# Single edits to an antibody Fv directed at a DUF3168 protein

The target was a DUF3168 domain-containing protein from Sphingomonadales: METLLRAALIDWLRADPALAATLNSVTEEAPTRASHPWLAIAASASADWSTKNRRGREVRVALELHCRGDDPATAAELVRAIELRVEGLPRDHPGLTIVTTQFLRARAEQRPGNIRAMLMEYRFRLLEN

The starting Fv was: VH: QVQLQESGPGLVKPSETLSLTCTVSGFSIDIDFWHWVRQAPGKGLEWLGVIHRPTFRYYNTPFTSRLTISVDTSKNQFSLKLSSVTAADTAVYYCAREDHFVLEHWGQGTLVTVSS VL: EIVLTQSPDFQSVTPKEKVTITCRASQSVSDDLHWYQQKPDQSPKLLIKHASELQSGIPSRFSGSGSGTDFTLTINSLEAEDAATYYCQQDMLTSNTFGQGTKLEIK

Structure prediction before any mutation:
């Protein structure tokens, strides 16, 4: 279920016209060569969340947005757009149902080379179809 | 029934590499998240980093240049290497297992002293 | 970075009293905050997970509450064996932070 969620999330993010116009890359792993800004999954993990009748997983995903450090207003708008898009992820997907999508936290980090990294962590609670 | 046991030298010279091993029994190290945490004498707990096989390692920011966490699946062990140590690295070092997003199982801890 | 600030740093307490320890996060951690007890020369012991879930084997006099940024550990009739240092902790995929600790001593 974690692999299916990761793929569904990346496809959903890629399909947003506003994000597609602004982000140079949206990938399951940090790109080795991509122009800023780009978005990737920094980490994911899962644990059992089964009901008595259905297999389930709690999946946590940390998204990482890399921006130039000298454009904070654009970074903030991108973060808001990404958060809105993630929270709009449809419930029903092949092989799984997303019961809960919950923002956990976000933080900003300054990285070498005038890079601002924006980290956003989400909790998903899933049931197997 | 999960048990964690830290082992390694109790004394390390300044500028050398601190090296510790956590031996895990009762559970496979290929599953879940495995952490290192330390505590300087009289001080609080300080998280060092985590490993989740096969692909995930993450280190606390102050340690990213000096810290390596690795795993040996054949021995069911994971390890800590901290390079270029100083007296500030003197601490009790704990290994811990994260289960369901919480550090539920801890080793007993081992004191490492950095001294000439 | 998420900073957890506990209050108080130290408290001298009388047996049978109610004790309240607080933990404030610099950013919301939802319910992803845990409480540990550490006695001298021992490893930390999980008391409360996910803000309010009592860990198996922990006495019911311990409870946790809160969400977001403000969390509380309560001991509802302190016993002598509860003299220890208490830590809050947040656990993220890319970050872990402990509070600075709260030491409880028996008067």
């Amino acid at each position: 279920m974690e692999t299916l969620l990761r793929a569904a999330l990346i496809d959903w993010l890629r399909a947003d016209p506003a994000l597609a116009a602004t982000l140079n890359s949206v990938t399951e792993e940090a790109p080795t060569r991509a122009s800023h800004p780009w978005l990737a999954i920094a980490a994911s993990a899962s644990a059992d969340w089964s009901t008595k009748n259905r297999r389930g997983r709690e999946v946590r995903v940390a998204l990482e947005l890399h921006c130039r450090g000298d454009d904070p207003a654009t970074a903030a708008e991108l973060v808001r757009a990404i958060e809105l898009r993630v929270e709009g992820l449809p419930r029903d997907h092949p092989g799984l149902t997303i019961v809960t999508t919950q923002f956990l936290r976000a933080r900003a980090e300054q990285r070498p080379g005038n890079i601002r990294a924006m980290l956003m962590e989400y909790r998903f609670r899933l049931l197997e179809n | 029934q999960v048990q964690l046991q830290e082992s390694g030298p109790g004394l390390v010279k300044p500028s050398e590499t601190l090296s510790l091993t956590c031996t895990v029994s009762g559970f496979s190290i290929d599953i879940d998240f495995w952490h290192w945490v330390r505590q300087a004498p009289g001080k609080g707990l300080e998280w060092l980093g985590v490993i989740h096989r096969p692909t995930f390692r993450y280190y606390n920011t102050p340690f990213t240049s000096r810290l390596t966490i690795s795993v040996d699946t054949s021995k069911n062990q994971f390890s800590l290497k901290l390079s270029s140590v100083t007296a500030a690295d003197t601490a009790v070092y704990y290994c811990a297992r994260e289960d369901h997003f919480v550090l539920e199982h801890w080793g007993q801890g081992t004191l490492v002293t950095v001294s000439s | 970075e998420i900073v957890l600030t506990q209050s108080p740093d130290f408290q001298s307490v009388t047996p049978k009293e109610k004790v309240t320890i607080t933990c404030r996060a610099s950013q919301s951690v939802s319910d992803d905050l845990h409480w540990y007890q550490q006695k001298p020369d021992q490893s930390p012991k999980l008391l409360i997970k996910h803000a309010s879930e009592l860990q198996s084997g922990i006495p019911s006099r311990f409870s946790g509450s809160g969400s977001g940024t403000d969390f509380t550990l309560t001991i509802n009739s302190l016993e002598a064996e509860d003299a220890a240092t208490y830590y809050c902790q947040q656990d993220m995929l890319t970050s872990n932070t402990f509070g600075q600790g709260t030491k409880l001593e028996i008067k």

The site lay mainly on the target's β-strands. A run of small residues, Ala43 to Ala47, faced the heavy-chain loops and VL Leu93, while the charged Arg60, Arg105, Arg107, Glu121 and Arg123 met the light chain. Numbering is sequential along each chain; binder residues are marked VH or VL, and unmarked residues belong to the target.

All structures and binding outcomes were computed, and none was tested by experiment. Each mutant was made from, and compared with, the best design at that point, called the parent sequence.

## VL M92S

VL Met92, in CDR-L3, rested against Arg105 and Glu121. When it became serine, predicted binding held steady, and the edit was not kept. Serine retained the Arg105 contact but lost Glu121, suggesting that the long side chain brought little net benefit.

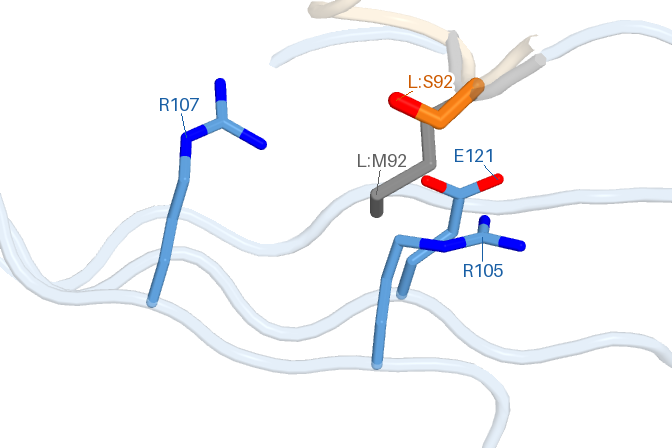
VL M92S is shown with the old side chain in gray, the new one in orange, and target Arg105, Arg107 and Glu121 in blue. These views use one predicted model apiece and draw its polar contacts as dashes; the text counts only contacts that most of the models share.

## VL S28N

VL Ser28, in CDR-L1, only grazed Leu104 and Arg105. The computed outcome for asparagine was flat, leaving the parent sequence in place. Asparagine brushed Leu104 alone, and VH Phe56 picked up Ala42. The position appeared too peripheral for this change to matter.

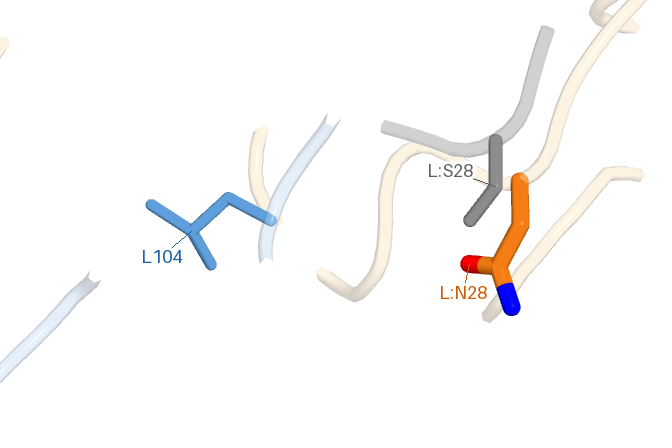
VL S28N is shown beside target Leu104.

## VL S30L

VL Ser30, in CDR-L1, formed a hydrogen bond to Gln102. The leucine mutant was predicted to perform on par with the parent sequence and was set aside. Leucine lay against Gln102 and Leu104, perhaps offsetting the lost bond with packing. Elsewhere, VH Phe33 reached Ser44, VH Phe56 reached Ala42, and VH Tyr58 hydrogen-bonded to Arg111.

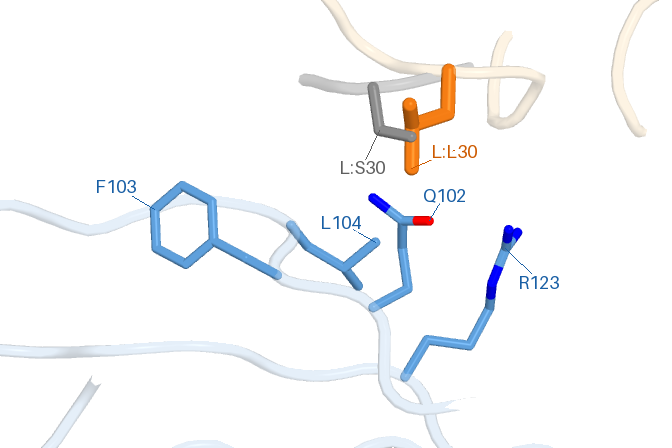
VL S30L is shown with target Gln102, Phe103, Leu104 and Arg123.

## VL S30R

The same VL Ser30, partner of Gln102, was changed to arginine. Compared with the parent sequence, this mutant showed a large loss of predicted affinity and was discarded. The complex could not be modelled reliably, so its contacts were unknown. Repulsion from nearby Arg123 was one plausible cause.

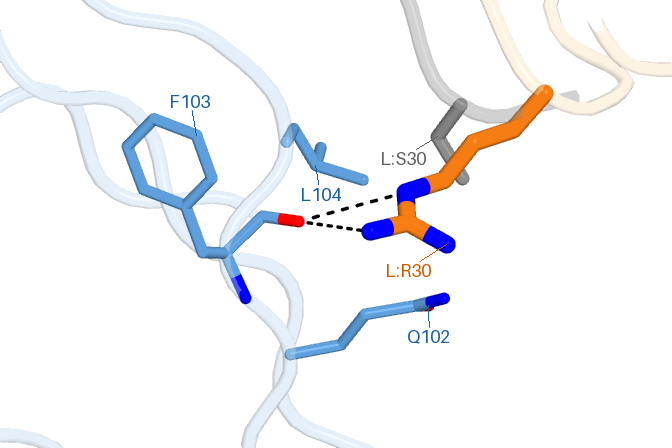
VL S30R is shown with target Gln102, Phe103 and Leu104.

## VH H100Y

VH His100, in CDR-H3, sat against Ala47. With tyrosine there, the Fv was expected to grip the target less well, and histidine stayed. No dependable binding geometry emerged, although the larger ring may have fitted poorly against the strand.

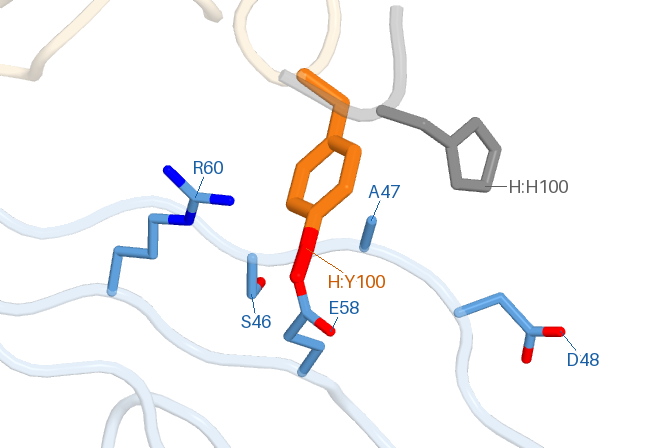
VH H100Y is shown with target Ser46, Ala47, Asp48, Glu58 and Arg60.

## VH F101Y

VH Phe101, in CDR-H3, covered Ala45, Ser46, Ala47, Glu58 and Arg60. The computed verdict on tyrosine was an impaired binder, and the edit was dropped. The mutant's placement on the target was uncertain. The added hydroxyl may have been hard to accommodate on a ring already so closely surrounded.

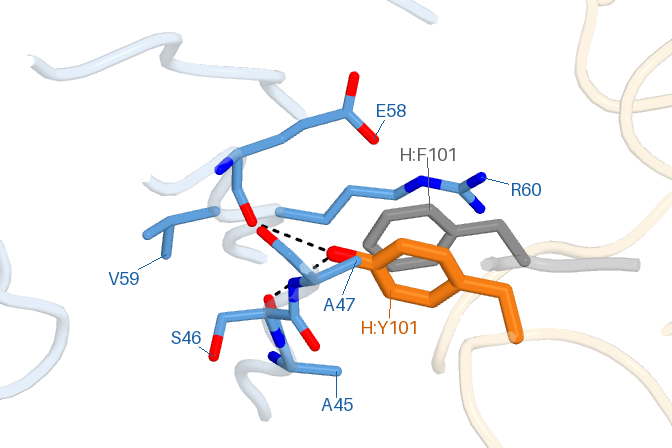
VH F101Y is shown with target Ala45 to Ala47 and Glu58 to Arg60.

## VL D91E

VL Asp91, in CDR-L3, made only glancing contact with Arg60 and Arg105. On lengthening it to glutamate, predicted binding stayed about level, and the parent sequence stood. Glutamate found no lasting partner, so its extra reach apparently went unused. New contacts from VH Phe33 to Ala43, VH Phe56 to Ala42 and VH Tyr58 to Arg107 brought no net gain.

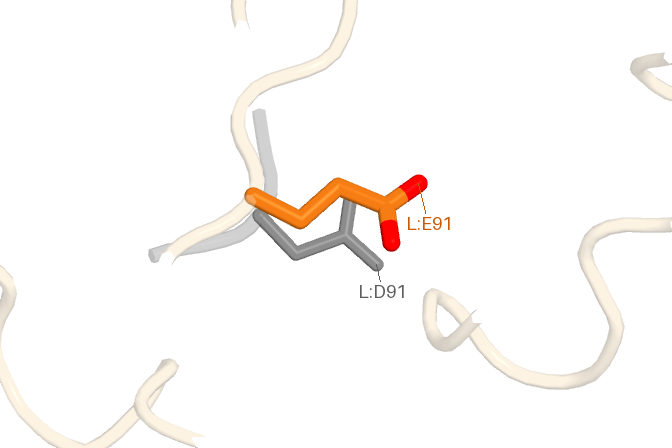
VL D91E is shown with no target residue close enough to be drawn.

## VL S30D

Aspartate next replaced VL Ser30, whose hydroxyl bonded to Gln102. The computed outcome was neutral for binding, and serine was retained. Aspartate preserved the hydrogen bond and added a salt bridge to Arg123, while VH Phe56 gained Ala42. The cost of desolvating the carboxylate may have cancelled the benefit, especially as VL Asp31 already paired with that arginine.

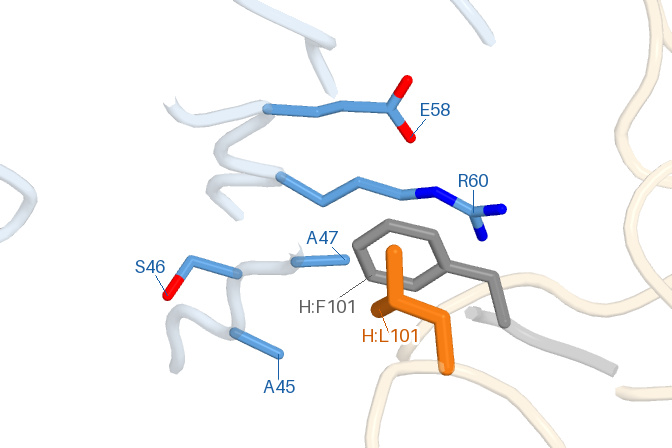
VL S30D is shown with target Gln102, Leu104 and Arg123.

That section and its figure belong one place later in the series: the mutant that followed VL D91E was VH F101L, described next, and both were made from the starting Fv.

## VH F101L

VH Phe101, spanning Ala45 to Ala47, Glu58 and Arg60, was changed to leucine. This mutant was predicted to perform worse than the parent sequence and was not kept. No trustworthy model of its contacts was obtained. A smaller, branched side chain probably could not cover the surface as the flat ring did.

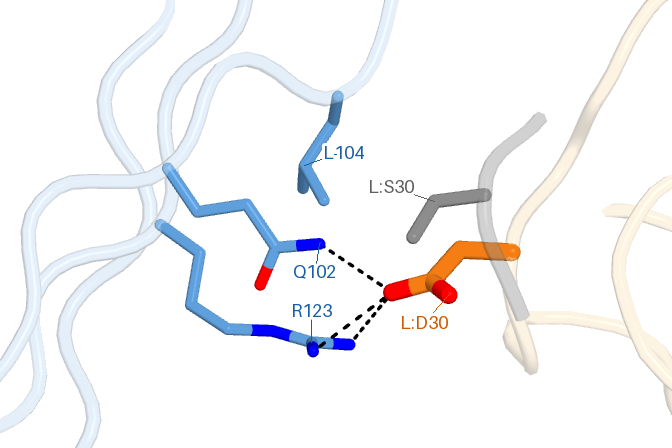
VL S30D, the mutant made after VH F101L, is shown with target Gln102, Leu104 and Arg123.

## VH F33Q

VH Phe33, in CDR-H1, leaned on Ala45. The glutamine mutant showed a gain in predicted affinity and became the parent sequence. Glutamine still touched Ala45, while VH Phe56 reached Arg6 and VH His100 hydrogen-bonded to the Asp48 backbone. The local contact did not explain the gain; removing the ring may have let neighbouring loops settle.

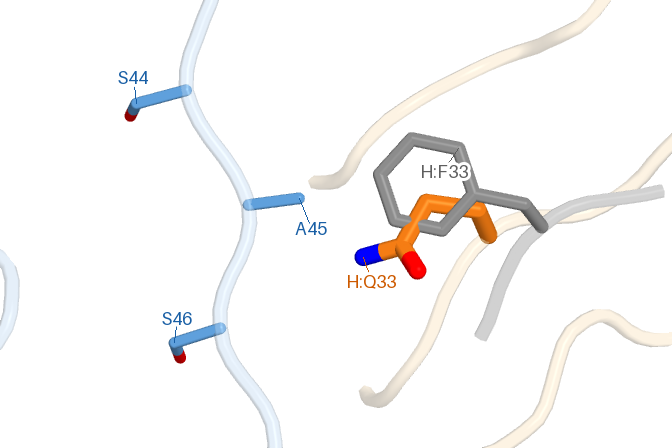
VH F33Q is shown with target Ser44, Ala45 and Ser46.

## VH F101Y in the VH F33Q background

VH Phe101 still covered Ala45 to Ala47, Glu58 and Arg60. With tyrosine, the modelled grip was again weaker, and phenylalanine stayed. Tyrosine hydrogen-bonded to both the backbone and side chain of Glu58, but VH Phe56 left Arg6 and VL Leu93 lost its backbone bond to Glu121. Satisfying the hydroxyl seemed to disturb the wider interface.

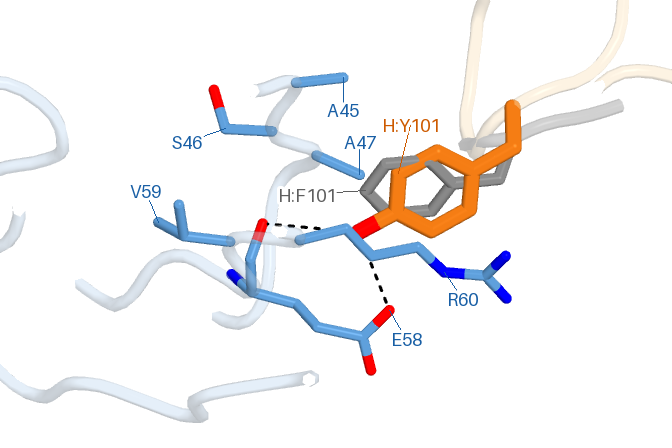
VH F101Y is shown with target Ala45 to Ala47 and Glu58 to Arg60.

## VL M92S in the VH F33Q background

VL Met92 now packed against Arg105 alone. This time the computed verdict on serine was an improved binder, and the edit was carried forward. Serine kept that contact and VH Phe56 lost Arg6, so the contacts offered no clear explanation. Methionine, no longer engaging Glu121, may have become surplus bulk.

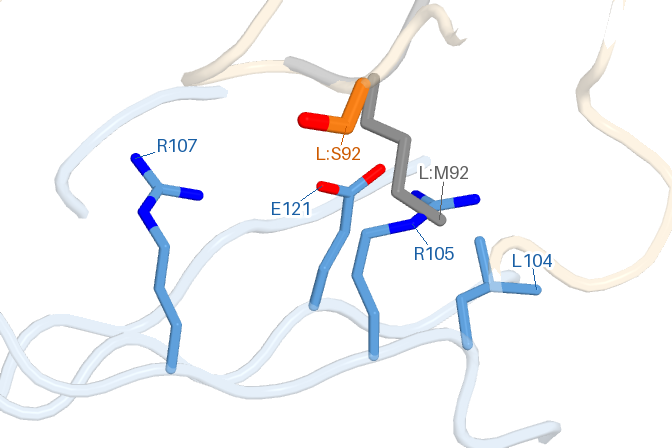
VL M92S is shown with target Leu104, Arg105, Arg107 and Glu121.

## VH Y58W

VH Tyr58, in CDR-H2, skimmed Ala42, Arg107, Glu109, Arg111 and Leu119. With tryptophan, predicted binding improved, and the edit joined the parent sequence. The new residue packed against Ala42 and Leu119 and hydrogen-bonded to the Ala42 backbone, while VH Phe56 gained Arg6 and Ile41. This closer fit likely outweighed the loss of contacts from VH His100 to Asp48 and VL Leu93 to Ala45.

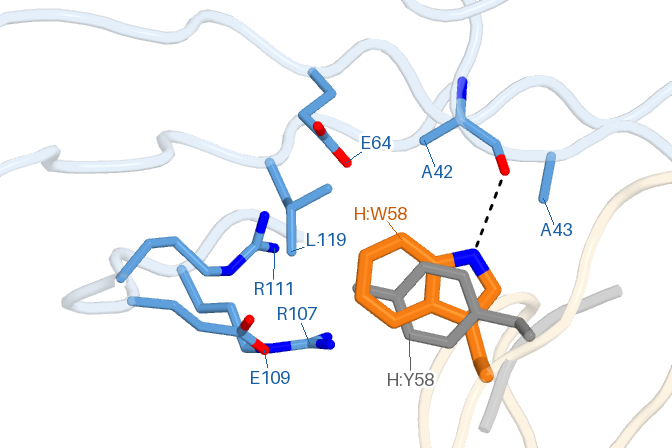
VH Y58W is shown with target residues including Ala42, Arg107, Glu109, Arg111 and Leu119.

## VH F101Q

Glutamine replaced the VH Phe101 ring lying over Ala45 to Ala47, Glu58 and Arg60. The computed outcome was strongly negative for binding, and the edit was rejected. Glutamine touched Arg60 and bonded to Arg123 but abandoned the small residues, probably the main cost. Arg60 switched its salt bridge from VL Asp32 to VH Glu98, and VH Trp58 lost its backbone partner at Ala42.

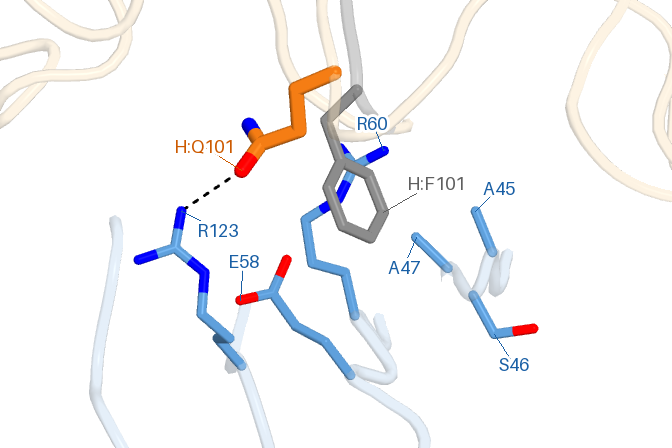
VH F101Q is shown with target Ala45 to Ala47, Glu58, Arg60 and Arg123.

## VL N96S

VL Asn96, in CDR-L3, had no persistent contact with the target. The serine mutant was predicted to perform much like the parent sequence, which was retained. Serine did not engage the target either, consistent with a position outside the interface.

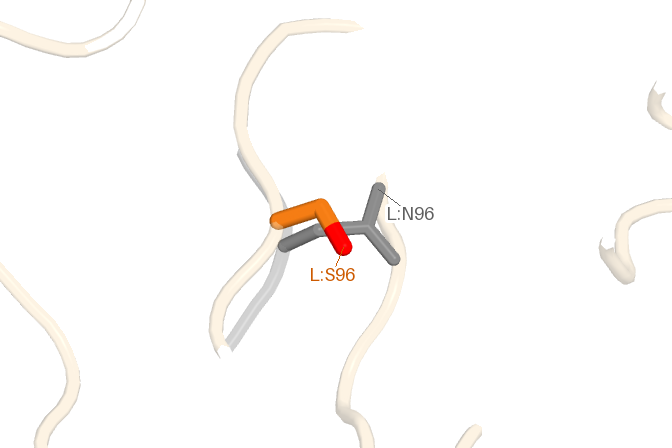
VL N96S is shown with no target residue near enough to appear.

## VL D31G

VL Asp31, in CDR-L1, formed a salt bridge with Arg123. The glycine mutant showed a loss of predicted affinity and was dropped. The bridge disappeared, VH Phe56 lost Arg6 and Ile41, and VH Trp58 lost its hydrogen bond. The charge pair may therefore have helped to orient the whole Fv.

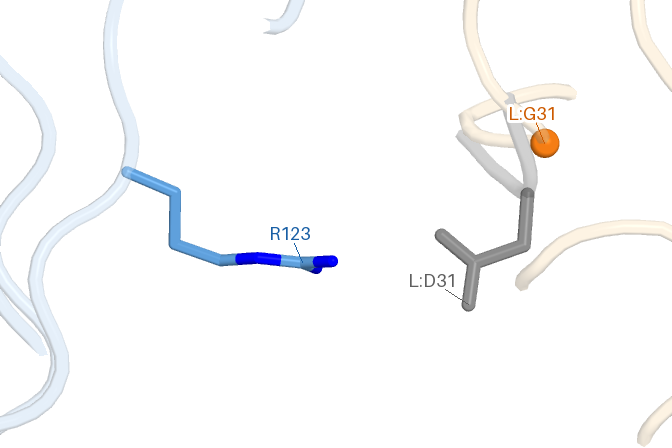
VL D31G is shown beside target Arg123.

## VH W58K

VH Trp58 lay against Ala42 and Leu119 and bonded to the Ala42 backbone. With lysine, the Fv was predicted to hold the target more weakly, so tryptophan remained. Lysine made no stable contact, and VH Phe56 lost Arg6, Ile41 and Ala42. New hydrogen bonds from VH His100 to Asp48 and VL Val29 to Arg105 did not compensate. A flexible cation probably suited neither this nonpolar patch nor the adjacent arginines.

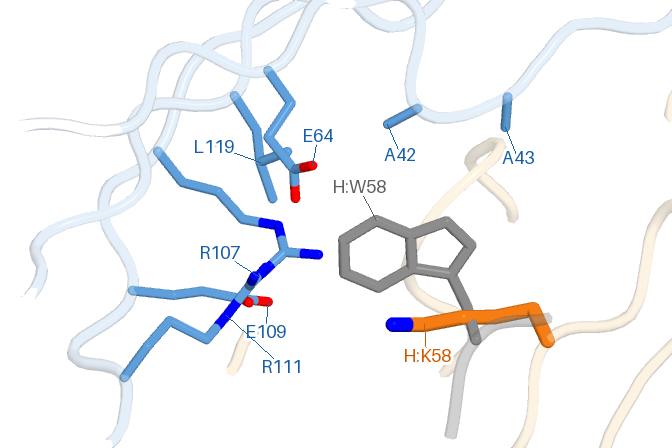
VH W58K is shown with target residues including Ala42, Arg107, Arg111 and Leu119.

## The final design and the target's preferences

The best design, VH F33Q + VH Y58W + VL M92S, was predicted to bind far better than the starting Fv, and its interface was modelled with confidence.

Its sequence was: VH: QVQLQESGPGLVKPSETLSLTCTVSGFSIDIDQWHWVRQAPGKGLEWLGVIHRPTFRWYNTPFTSRLTISVDTSKNQFSLKLSSVTAADTAVYYCAREDHFVLEHWGQGTLVTVSS VL: EIVLTQSPDFQSVTPKEKVTITCRASQSVSDDLHWYQQKPDQSPKLLIKHASELQSGIPSRFSGSGSGTDFTLTINSLEAEDAATYYCQQDSLTSNTFGQGTKLEIK

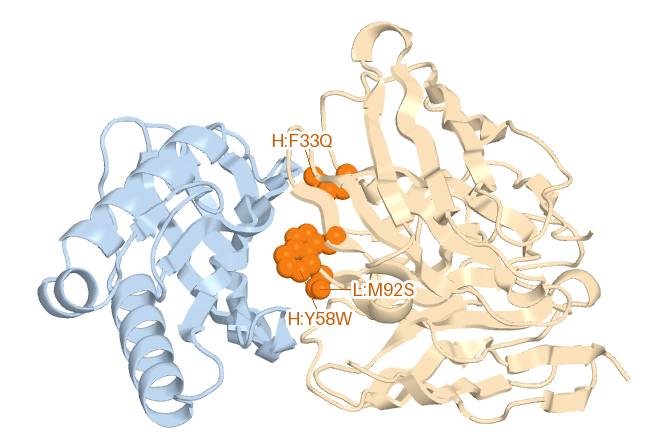
The final complex is shown with the target in pale blue, the binder in pale orange, and side chains that differ from the start as orange spheres.

The predictions favored large hydrophobic side chains over the target's small strand residues. VH Phe101 covered Ala45 to Ala47 and outperformed tyrosine, leucine and glutamine. VH Trp58 combined packing with a hydrogen bond to the target backbone and outperformed tyrosine and lysine. VH Phe56 and VL Leu93 also packed broadly, although neither was varied.

Around this core, the models paired VL Asp31 with Arg123 and VL Asp32 with Arg60 and Arg105, while an extra acid at VL position 30 added no clear benefit. They preferred glutamine to phenylalanine at VH position 33 and, once that edit was present, serine to methionine at VL position 92. They disfavored arginine at VL position 30, tyrosine at VH position 100, removal of the VL Asp31 side chain, and loss of the aromatic ring at VH position 58 or 101.